Scientist: The target is a LuxR C-terminal-related transcriptional regulator from Pandoraea.

Target sequence: MSVRENEVFHMLVDGLAVNEVAHALHLSERTVTSHVMQILHKLALGDCADLIGYAVRHGLVDEGTEGAV

Starting nanobody: EVKLVESGGGLVQPGGSLRLSCAASGSIGIFDIMGWYRQTPGKQRDLVADIDRDGSTDYGDSVKGRFTISRDNTKNTVYLQMNSLKPEDTAVYYCYGFSYSGGPYWGQGTQVTVSS

Here is the predicted structure of the unmutated complex.
């Protein structure tokens, strides 16, 4: 994954929604959506819930870090 | 509950045309992005086309110039006009809608078969 995709991945795993990620990174929601879809494609996952489950299963998050607000 | 309903798939000869439609229903409102991915056996899903609320489009390289995506926000519906179809376009075409607050939603898929 690119540096930008890695930033987006960690924010999604921390529970941020696309609009929150876009705000934090000063990007358009469409640009962030393109990153989300690319990440899901590279990891062979279908949606953002699958992404969070992937990260939990692979130990990429603390157990207390879950869900978007 | 959100539901995406695809229609318009089927069997077509090489060089032919098809038009896919996908209508969103339920309490979701208007999706921020709508479009299609397609999947051939043994491969991952590939972007075919998508379109945002403002009409900005993105196309996969293999379909650029042959496919045209459009949407009708008043009907929460996206359309894919597929021209100059090739056997390589044979796939299951999945409609999707993306909400910036909720992520992607997927349809059940519709088969498109281009028989040489």
């Amino acid at each position: 994954m690119s540096v930008r995709e890695n930033e987006v991945f960690h924010m999604l795993v921390d529970g941020l929604a696309v609009n929150e990620v876009a705000h934090a990174l000063h990007l358009s929601e469409r640009t962030v959506t393109s990153h989300v879809m690319q990440i899901l494609h590279k990891l062979a996952l279908g949606d953002c819930a699958d992404l969070i489950g992937y990260a939990v299963r692979h130990g990429l998050v603390d157990e207390g870090t879950e869900g978007a607000v | 509950e959100v539901k995406l309903v695809e229609s318009g798939g089927g069997l077509v000869q090489p060089g032919g045309s098809l038009r896919l439609s996908c209508a969103a229903s339920g309490s979701i409102g208007i999706f921020d992005i709508m479009g299609w991915y397609r999947q051939t056996p043994g491969k991952q899903r590939d972007l075919v086309a998508d379109i945002d609320r403002d009409g900005s489009t993105d196309y996969g390289d293999s379909v650029k110039g042959r496919f045209t995506i459009s949407r009708d926000n008043t009907k929460n519906t996206v359309y894919l006009q597929m021209n100059s179809l090739k056997p390589e376009d044979t796939a299951v075409y999945y409609c999707y809608g993306f909400s910036y607050s909720g992520g992607p939603y997927w349809g059940q898929g519709t088969q498109v078969t281009v028989s040489s």

Colleague: The structures and effects discussed here are a model's predictions, plausible but unconfirmed by experiment.

Scientist: Numbering sequentially along each chain, what does G102R in the nanobody's CDR3 do?

Colleague: It is predicted to leave binding about the same. Neither glycine nor the much longer arginine keeps a steady contact with the target, so the starting design remains the reference that we compare against.

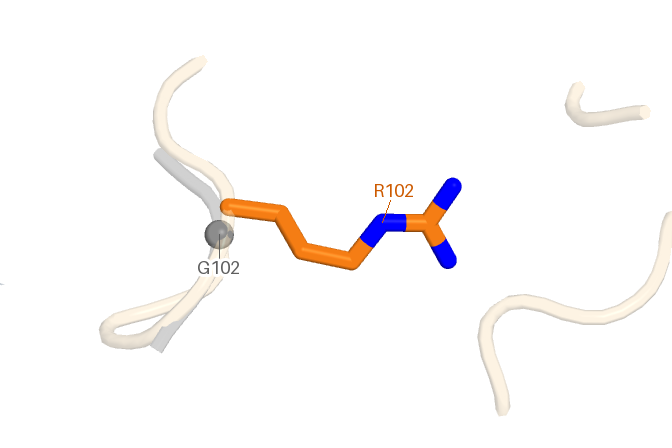
Close-up of G102R, with the old side chain gray and the new one orange; target residues, blue in these views, are too distant to be drawn here. Only one of the repeated predictions is pictured each time, with dashes for its possible hydrogen bonds; some don't hold up in repeat predictions, and the text doesn't count them.

Scientist: What about F98Q, also in CDR3?

Colleague: That is predicted to weaken binding. Phe98 rests against the target's Val18, Thr33, Val36 and Met37, a largely nonpolar patch formed by helices. With glutamine, the model finds no reliable binding position. A polar amide is probably a poor substitute for a broad hydrophobic ring there.

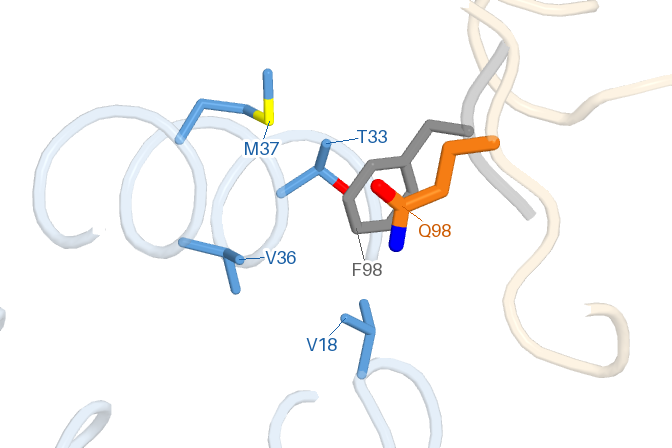
F98Q overlaid on the reference pose, with target Val18, Thr33, Val36 and Met37.

Scientist: And Y100E, further along that loop?

Colleague: Weaker binding is predicted. Tyr100 makes a backbone-to-backbone hydrogen bond with target Val18 and lies against Val18 and Glu29. The glutamate design has no dependable placement, perhaps because it removes the ring and brings a negative charge close to Glu29.

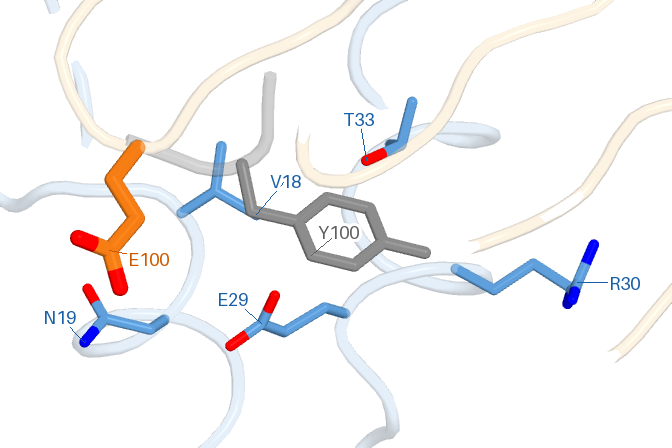
Y100E with target Val18, Asn19, Glu29, Arg30 and Thr33.

Scientist: How does D58W/Y96L/Y100F fare?

Colleague: The combination is predicted to strengthen binding, and it becomes the reference. In CDR2, Asp58 only grazes target Arg30, whereas Trp58 packs against it. In CDR3, Leu96 gives up most of the tyrosine's contact with target Met37. Phe100 keeps the hydrogen bond and packing of Tyr100 and adds contact with target Asn19.

Scientist: Does anything else shift?

Colleague: The nanobody's Gly102 gains a backbone hydrogen bond with target Cys48, while its Ile33 and Asp52 lose their packing and salt bridge, respectively, with Arg30. This design alone cannot tell us which mutation is responsible for the gain.

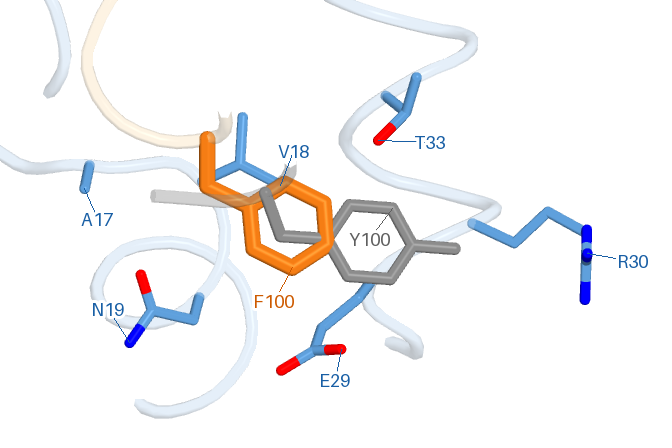
Y100F with target residues including Val18, Asn19 and Glu29.

Scientist: What happens with I33L/F100R/S101L?

Colleague: Binding is predicted to weaken greatly. In the reference, Ile33 of CDR1 touches target Thr33, and Ser101 skims target Ala17 and Cys48. The new design cannot be placed with confidence. Losing the Phe100 ring is a plausible cause, though the other mutations may contribute.

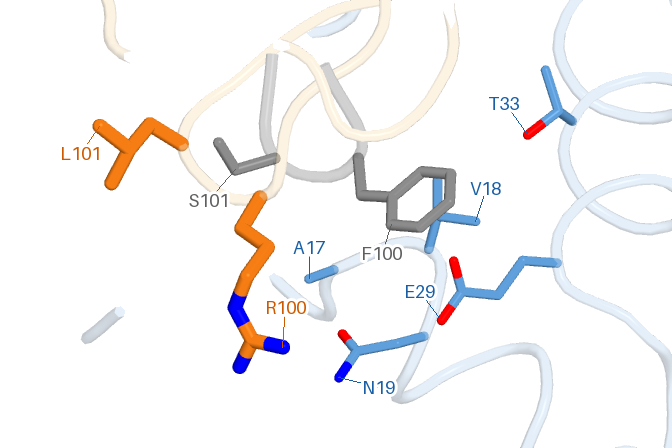
F100R and S101L with target Ala17, Val18, Asn19, Glu29 and Thr33.

Scientist: And T57E/F100V?

Colleague: This pair is predicted to weaken binding sharply, and no convincing complex emerges. Thr57 in CDR2 has only a marginal contact with target Arg30, so suspicion falls more on position 100. Valine is hydrophobic but may be too short to span the target's Val18, Asn19 and Glu29.

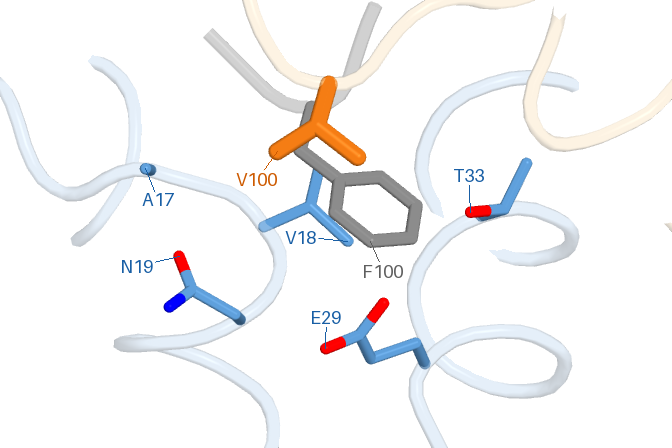
F100V with target residues including Val18, Asn19 and Glu29.

Scientist: What does S101R do by itself?

Colleague: It is predicted to strengthen binding. Where serine hardly reaches the target, Arg101 hydrogen-bonds to the backbone of Gly15, lies along Ala17 and forms a salt bridge with Glu20. Its length and positive charge seem well matched to this target loop and the acidic helix residue beside it. This is the new reference.

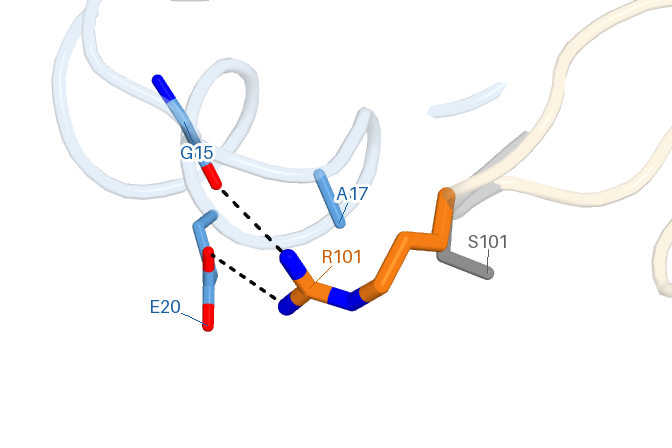
S101R with target Gly15, Ala17 and Glu20.

Scientist: How about F100E/G103I?

Colleague: The prediction is much weaker binding, with no trustworthy pose. Glutamate again replaces the ring beside target Glu29. Gly103 sits just within reach of target Cys48, and a branched isoleucine might also crowd or stiffen CDR3.

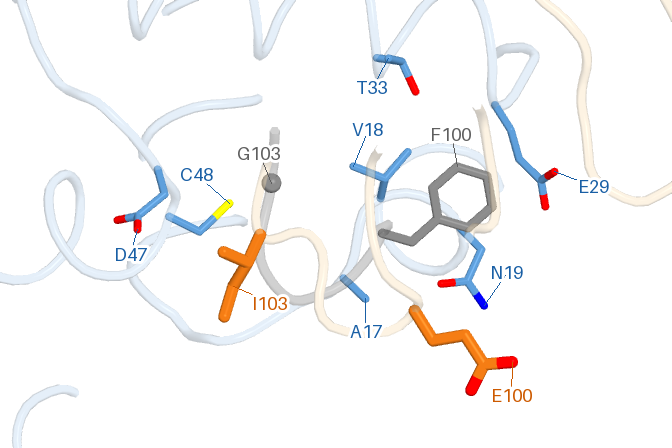
F100E and G103I overlaid on the reference pose, with target residues including Val18, Glu29, Asp47 and Cys48.

Scientist: What follows from R101D?

Colleague: On its own, it is predicted to weaken binding severely, and the model no longer settles on a complex. Aspartate is short and negative, so it presumably forfeits the arginine's bond to target Gly15 and turns attraction to Glu20 into repulsion.

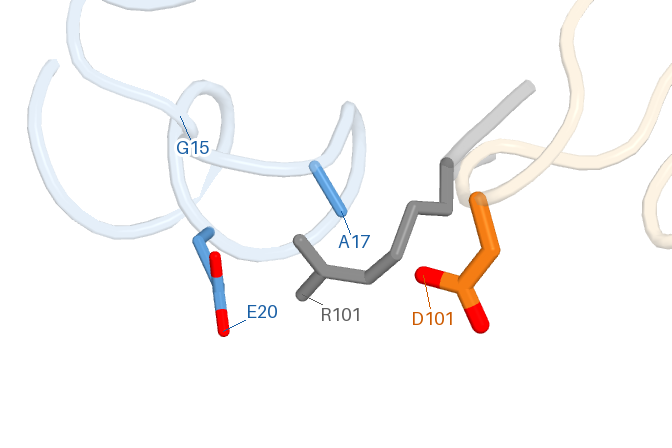
R101D overlaid on the reference pose, with target Gly15, Ala17 and Glu20.

Scientist: And D50T/F98Y/R101I?

Colleague: Together they are predicted to weaken binding substantially, leaving the pose uncertain. The design removes the charges behind two salt bridges, from Asp50 in CDR2 to target Arg30 and from Arg101 to target Glu20. It also adds a hydroxyl to the ring on the nonpolar patch. Any of these could matter.

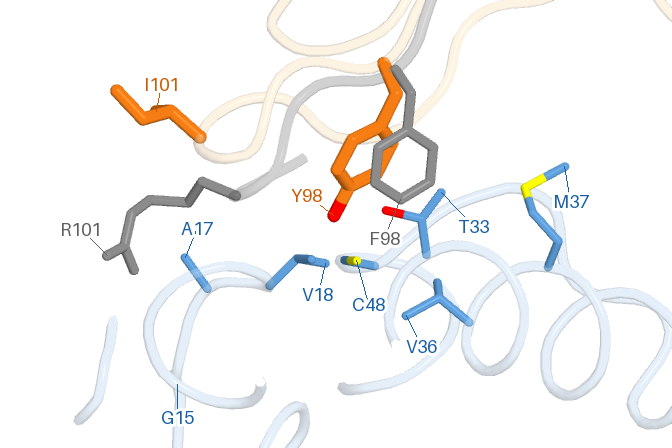
F98Y and R101I overlaid on the reference pose, with target residues including Gly15, Ala17, Val18 and Met37.

Scientist: Where does S56T/F98Y/R101H come out?

Colleague: Binding is predicted to weaken a great deal, with no clear docking position. Ser56 in CDR2 bonds to target Arg30 through its backbone, which threonine could in principle do too. The likelier problems are the Tyr98 hydroxyl and a histidine that is shorter than arginine and mostly uncharged, but their effects cannot be separated.

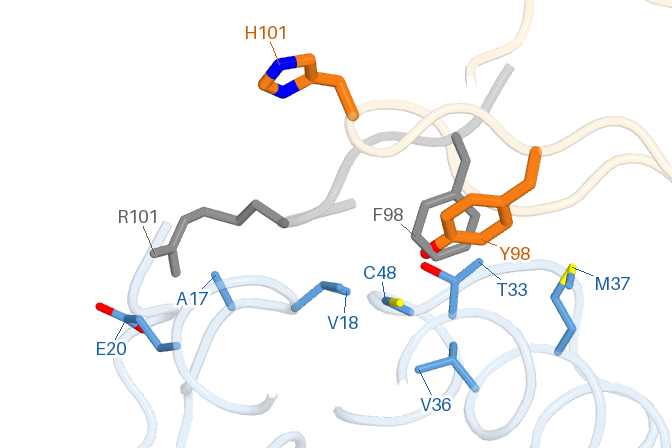
F98Y and R101H with target residues including Ala17, Glu20, Val36 and Met37.

Scientist: What about F98L/F100I?

Colleague: These are predicted to weaken binding heavily, and the design lacks a credible pose. Both side chains stay hydrophobic, but the two rings flanking target Val18 are gone. That suggests size and flat shape matter in at least one of these positions.

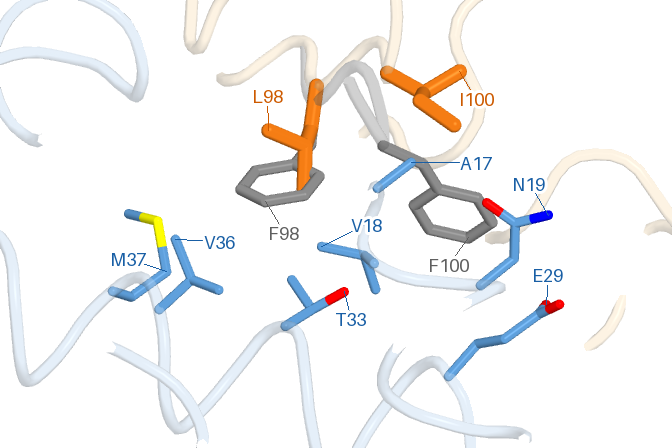
F98L and F100I overlaid on the reference pose, with target residues including Val18, Glu29, Thr33 and Met37.

Scientist: What is the effect of D52Q in CDR2?

Colleague: Far weaker binding is predicted. Asp52 only brushes target Arg30 in the reference, yet glutamine leaves the model unable to place the nanobody reliably. The contacts do not explain so large an effect. Aspartate may help shape CDR2 or offer a favorable charge near Arg30.

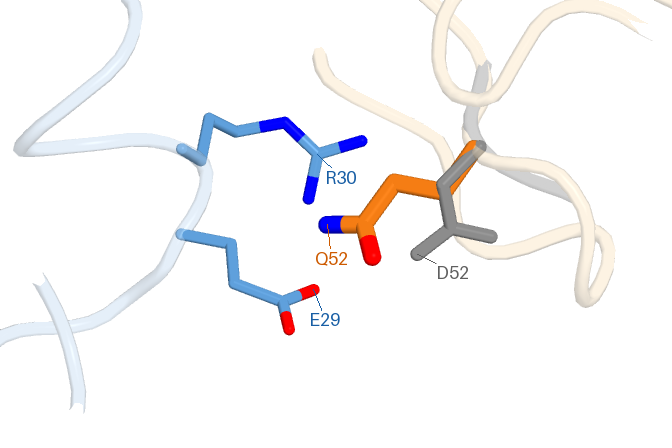
D52Q overlaid on the reference pose, with target Glu29 and Arg30.

Scientist: And S99Y/G102R in CDR3?

Colleague: The pair is predicted to strengthen binding and becomes the reference. Position 99 has no lasting target contact before or after, Arg102 keeps the glycine's backbone bond to target Cys48, and the nanobody's Pro104 loses contact with target Asp47. None of that accounts for the gain. G102R alone made little difference earlier, but in a different background, so the credit stays with the pair.

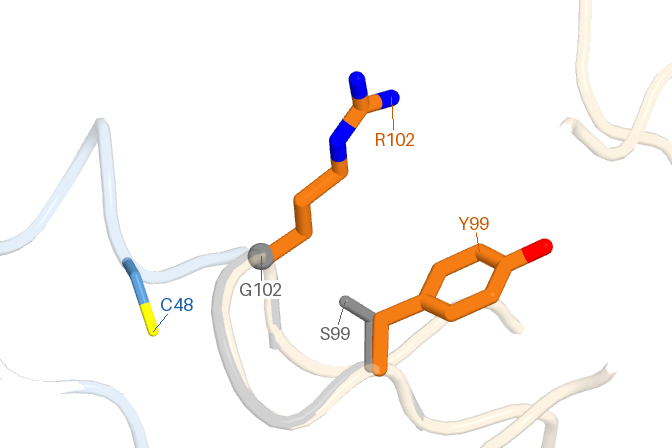
G102R and S99Y with target Cys48.

Scientist: How does D52W/R102V do?

Colleague: It is predicted to weaken binding considerably, and no well-defined complex results. Tryptophan puts a bulky ring in place of the small Asp52 near target Arg30, a position already sensitive to glutamine. Valine might also disturb the backbone bond from position 102 to target Cys48.

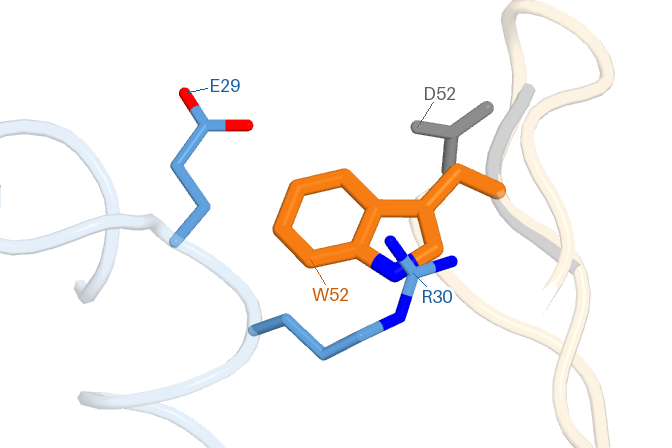
D52W overlaid on the reference pose, with target Glu29 and Arg30.

Scientist: What about W58D, which restores the starting residue?

Colleague: The reversal is predicted to weaken binding greatly. Asp58 still touches target Arg30, but offers far less surface than tryptophan. An indole can lie against arginine's chain and flat charged group, which apparently suits this spot better than an opposite charge. This single mutation shows that Trp58 matters in the current reference.

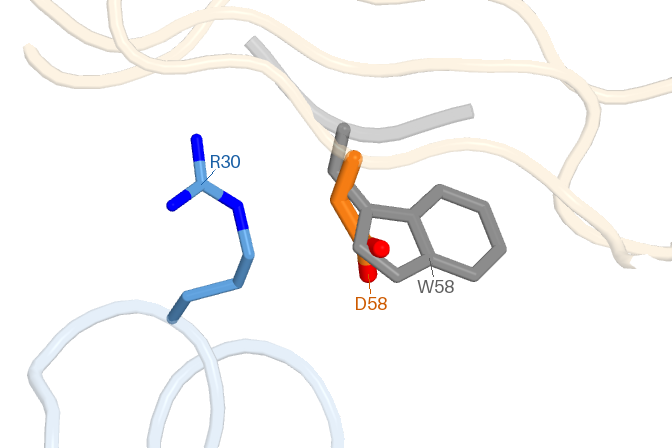
W58D with target Arg30.

Scientist: And D52E/F100Y/G103R?

Colleague: A steep weakening of binding is predicted, with the pose left unresolved. Tyrosine at 100 was compatible with the starting complex, so I would look first at lengthening Asp52 near target Arg30 or enlarging Gly103 near target Cys48. Neither is tested alone here.

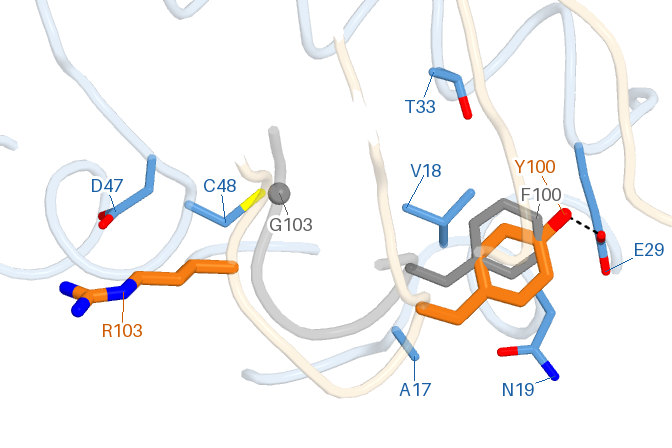
F100Y and G103R with target residues including Val18, Glu29, Asp47 and Cys48.

Scientist: What does I33L/R102F give?

Colleague: Predicted binding is essentially unchanged, so the reference stays. Leu33 meets target Thr33 as isoleucine does, and Phe102 preserves the bond to target Cys48. That bond uses backbone atoms, which may be why glycine, arginine and phenylalanine can all make it.

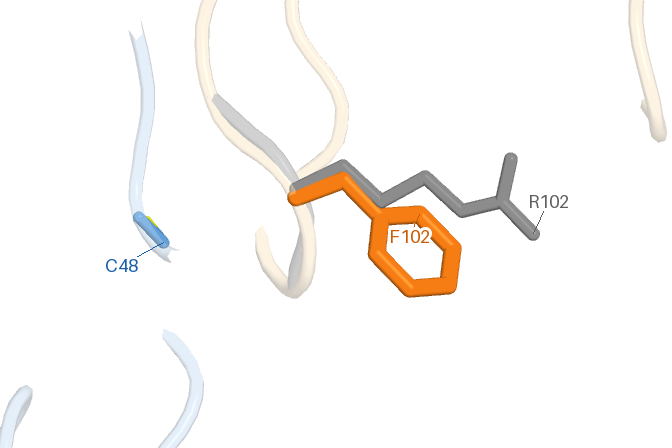
R102F with target Cys48.

Scientist: And T57K in CDR2?

Colleague: It is predicted to neither strengthen nor weaken binding appreciably. Lysine, like threonine, makes only glancing contact with target Arg30, so its charge probably stays clear of the interface. The reference is kept.

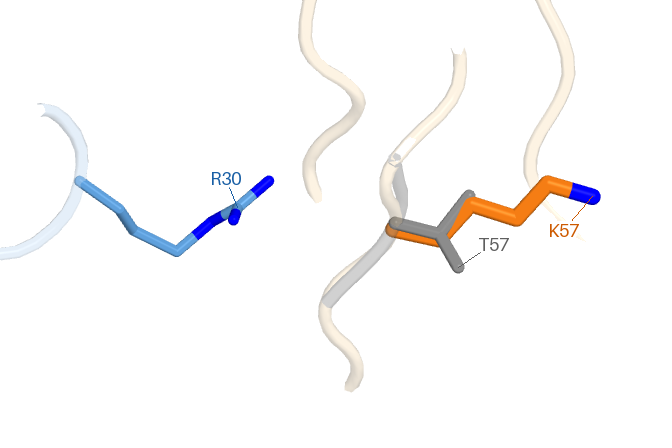
T57K with target Arg30.

Scientist: Which design is best overall?

Colleague: The one carrying D58W/Y96L/S99Y/Y100F/S101R/G102R. It is predicted to bind far more strongly than the starting nanobody, although confidence in its modelled interface is only moderate.

Final nanobody: EVKLVESGGGLVQPGGSLRLSCAASGSIGIFDIMGWYRQTPGKQRDLVADIDRDGSTWYGDSVKGRFTISRDNTKNTVYLQMNSLKPEDTAVYYCLGFYFRRGPYWGQGTQVTVSS

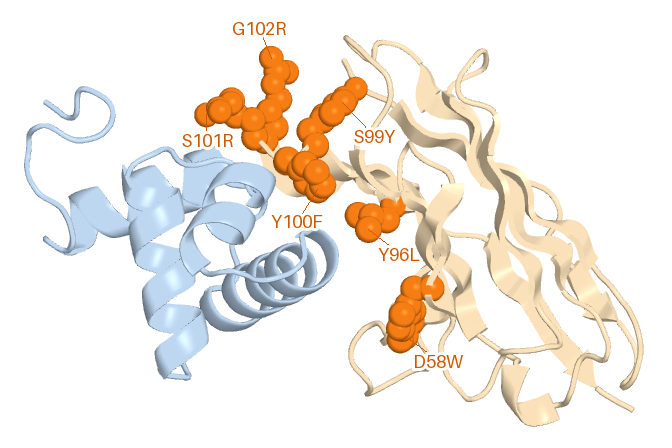
The whole final complex, with the target pale blue, the nanobody pale orange and the side chains that differ from the start shown as orange spheres.

Scientist: So what does this target want from a binder?

Colleague: The predictions favor two aromatic rings in CDR3: Phe98 on the target's Val18, Thr33, Val36 and Met37, and Phe100 across its Val18, Asn19 and Glu29. Beside them, they favor a long, positive Arg101 reaching target Gly15 and Glu20. Backbone hydrogen bonds from positions 100 and 102 tie the loop to target Val18 and Cys48.

Around target Arg30, they favor a broad Trp58 and a retained Asp52, alongside the Asp50 salt bridge and the Ser56 backbone bond. The nanobody's Tyr37, Pro104 and Trp106 cover target Met37, and its Gln44 bonds to target His41, though these four are never mutated.

The predictions argue against acidic residues at 100 or 101, giving up the rings at 58, 98 or 100, and replacing Asp52. Enlarging Gly103 also looks risky, but appears only alongside other mutations. Positions 33, 57 and 102 seem to leave some room for variation.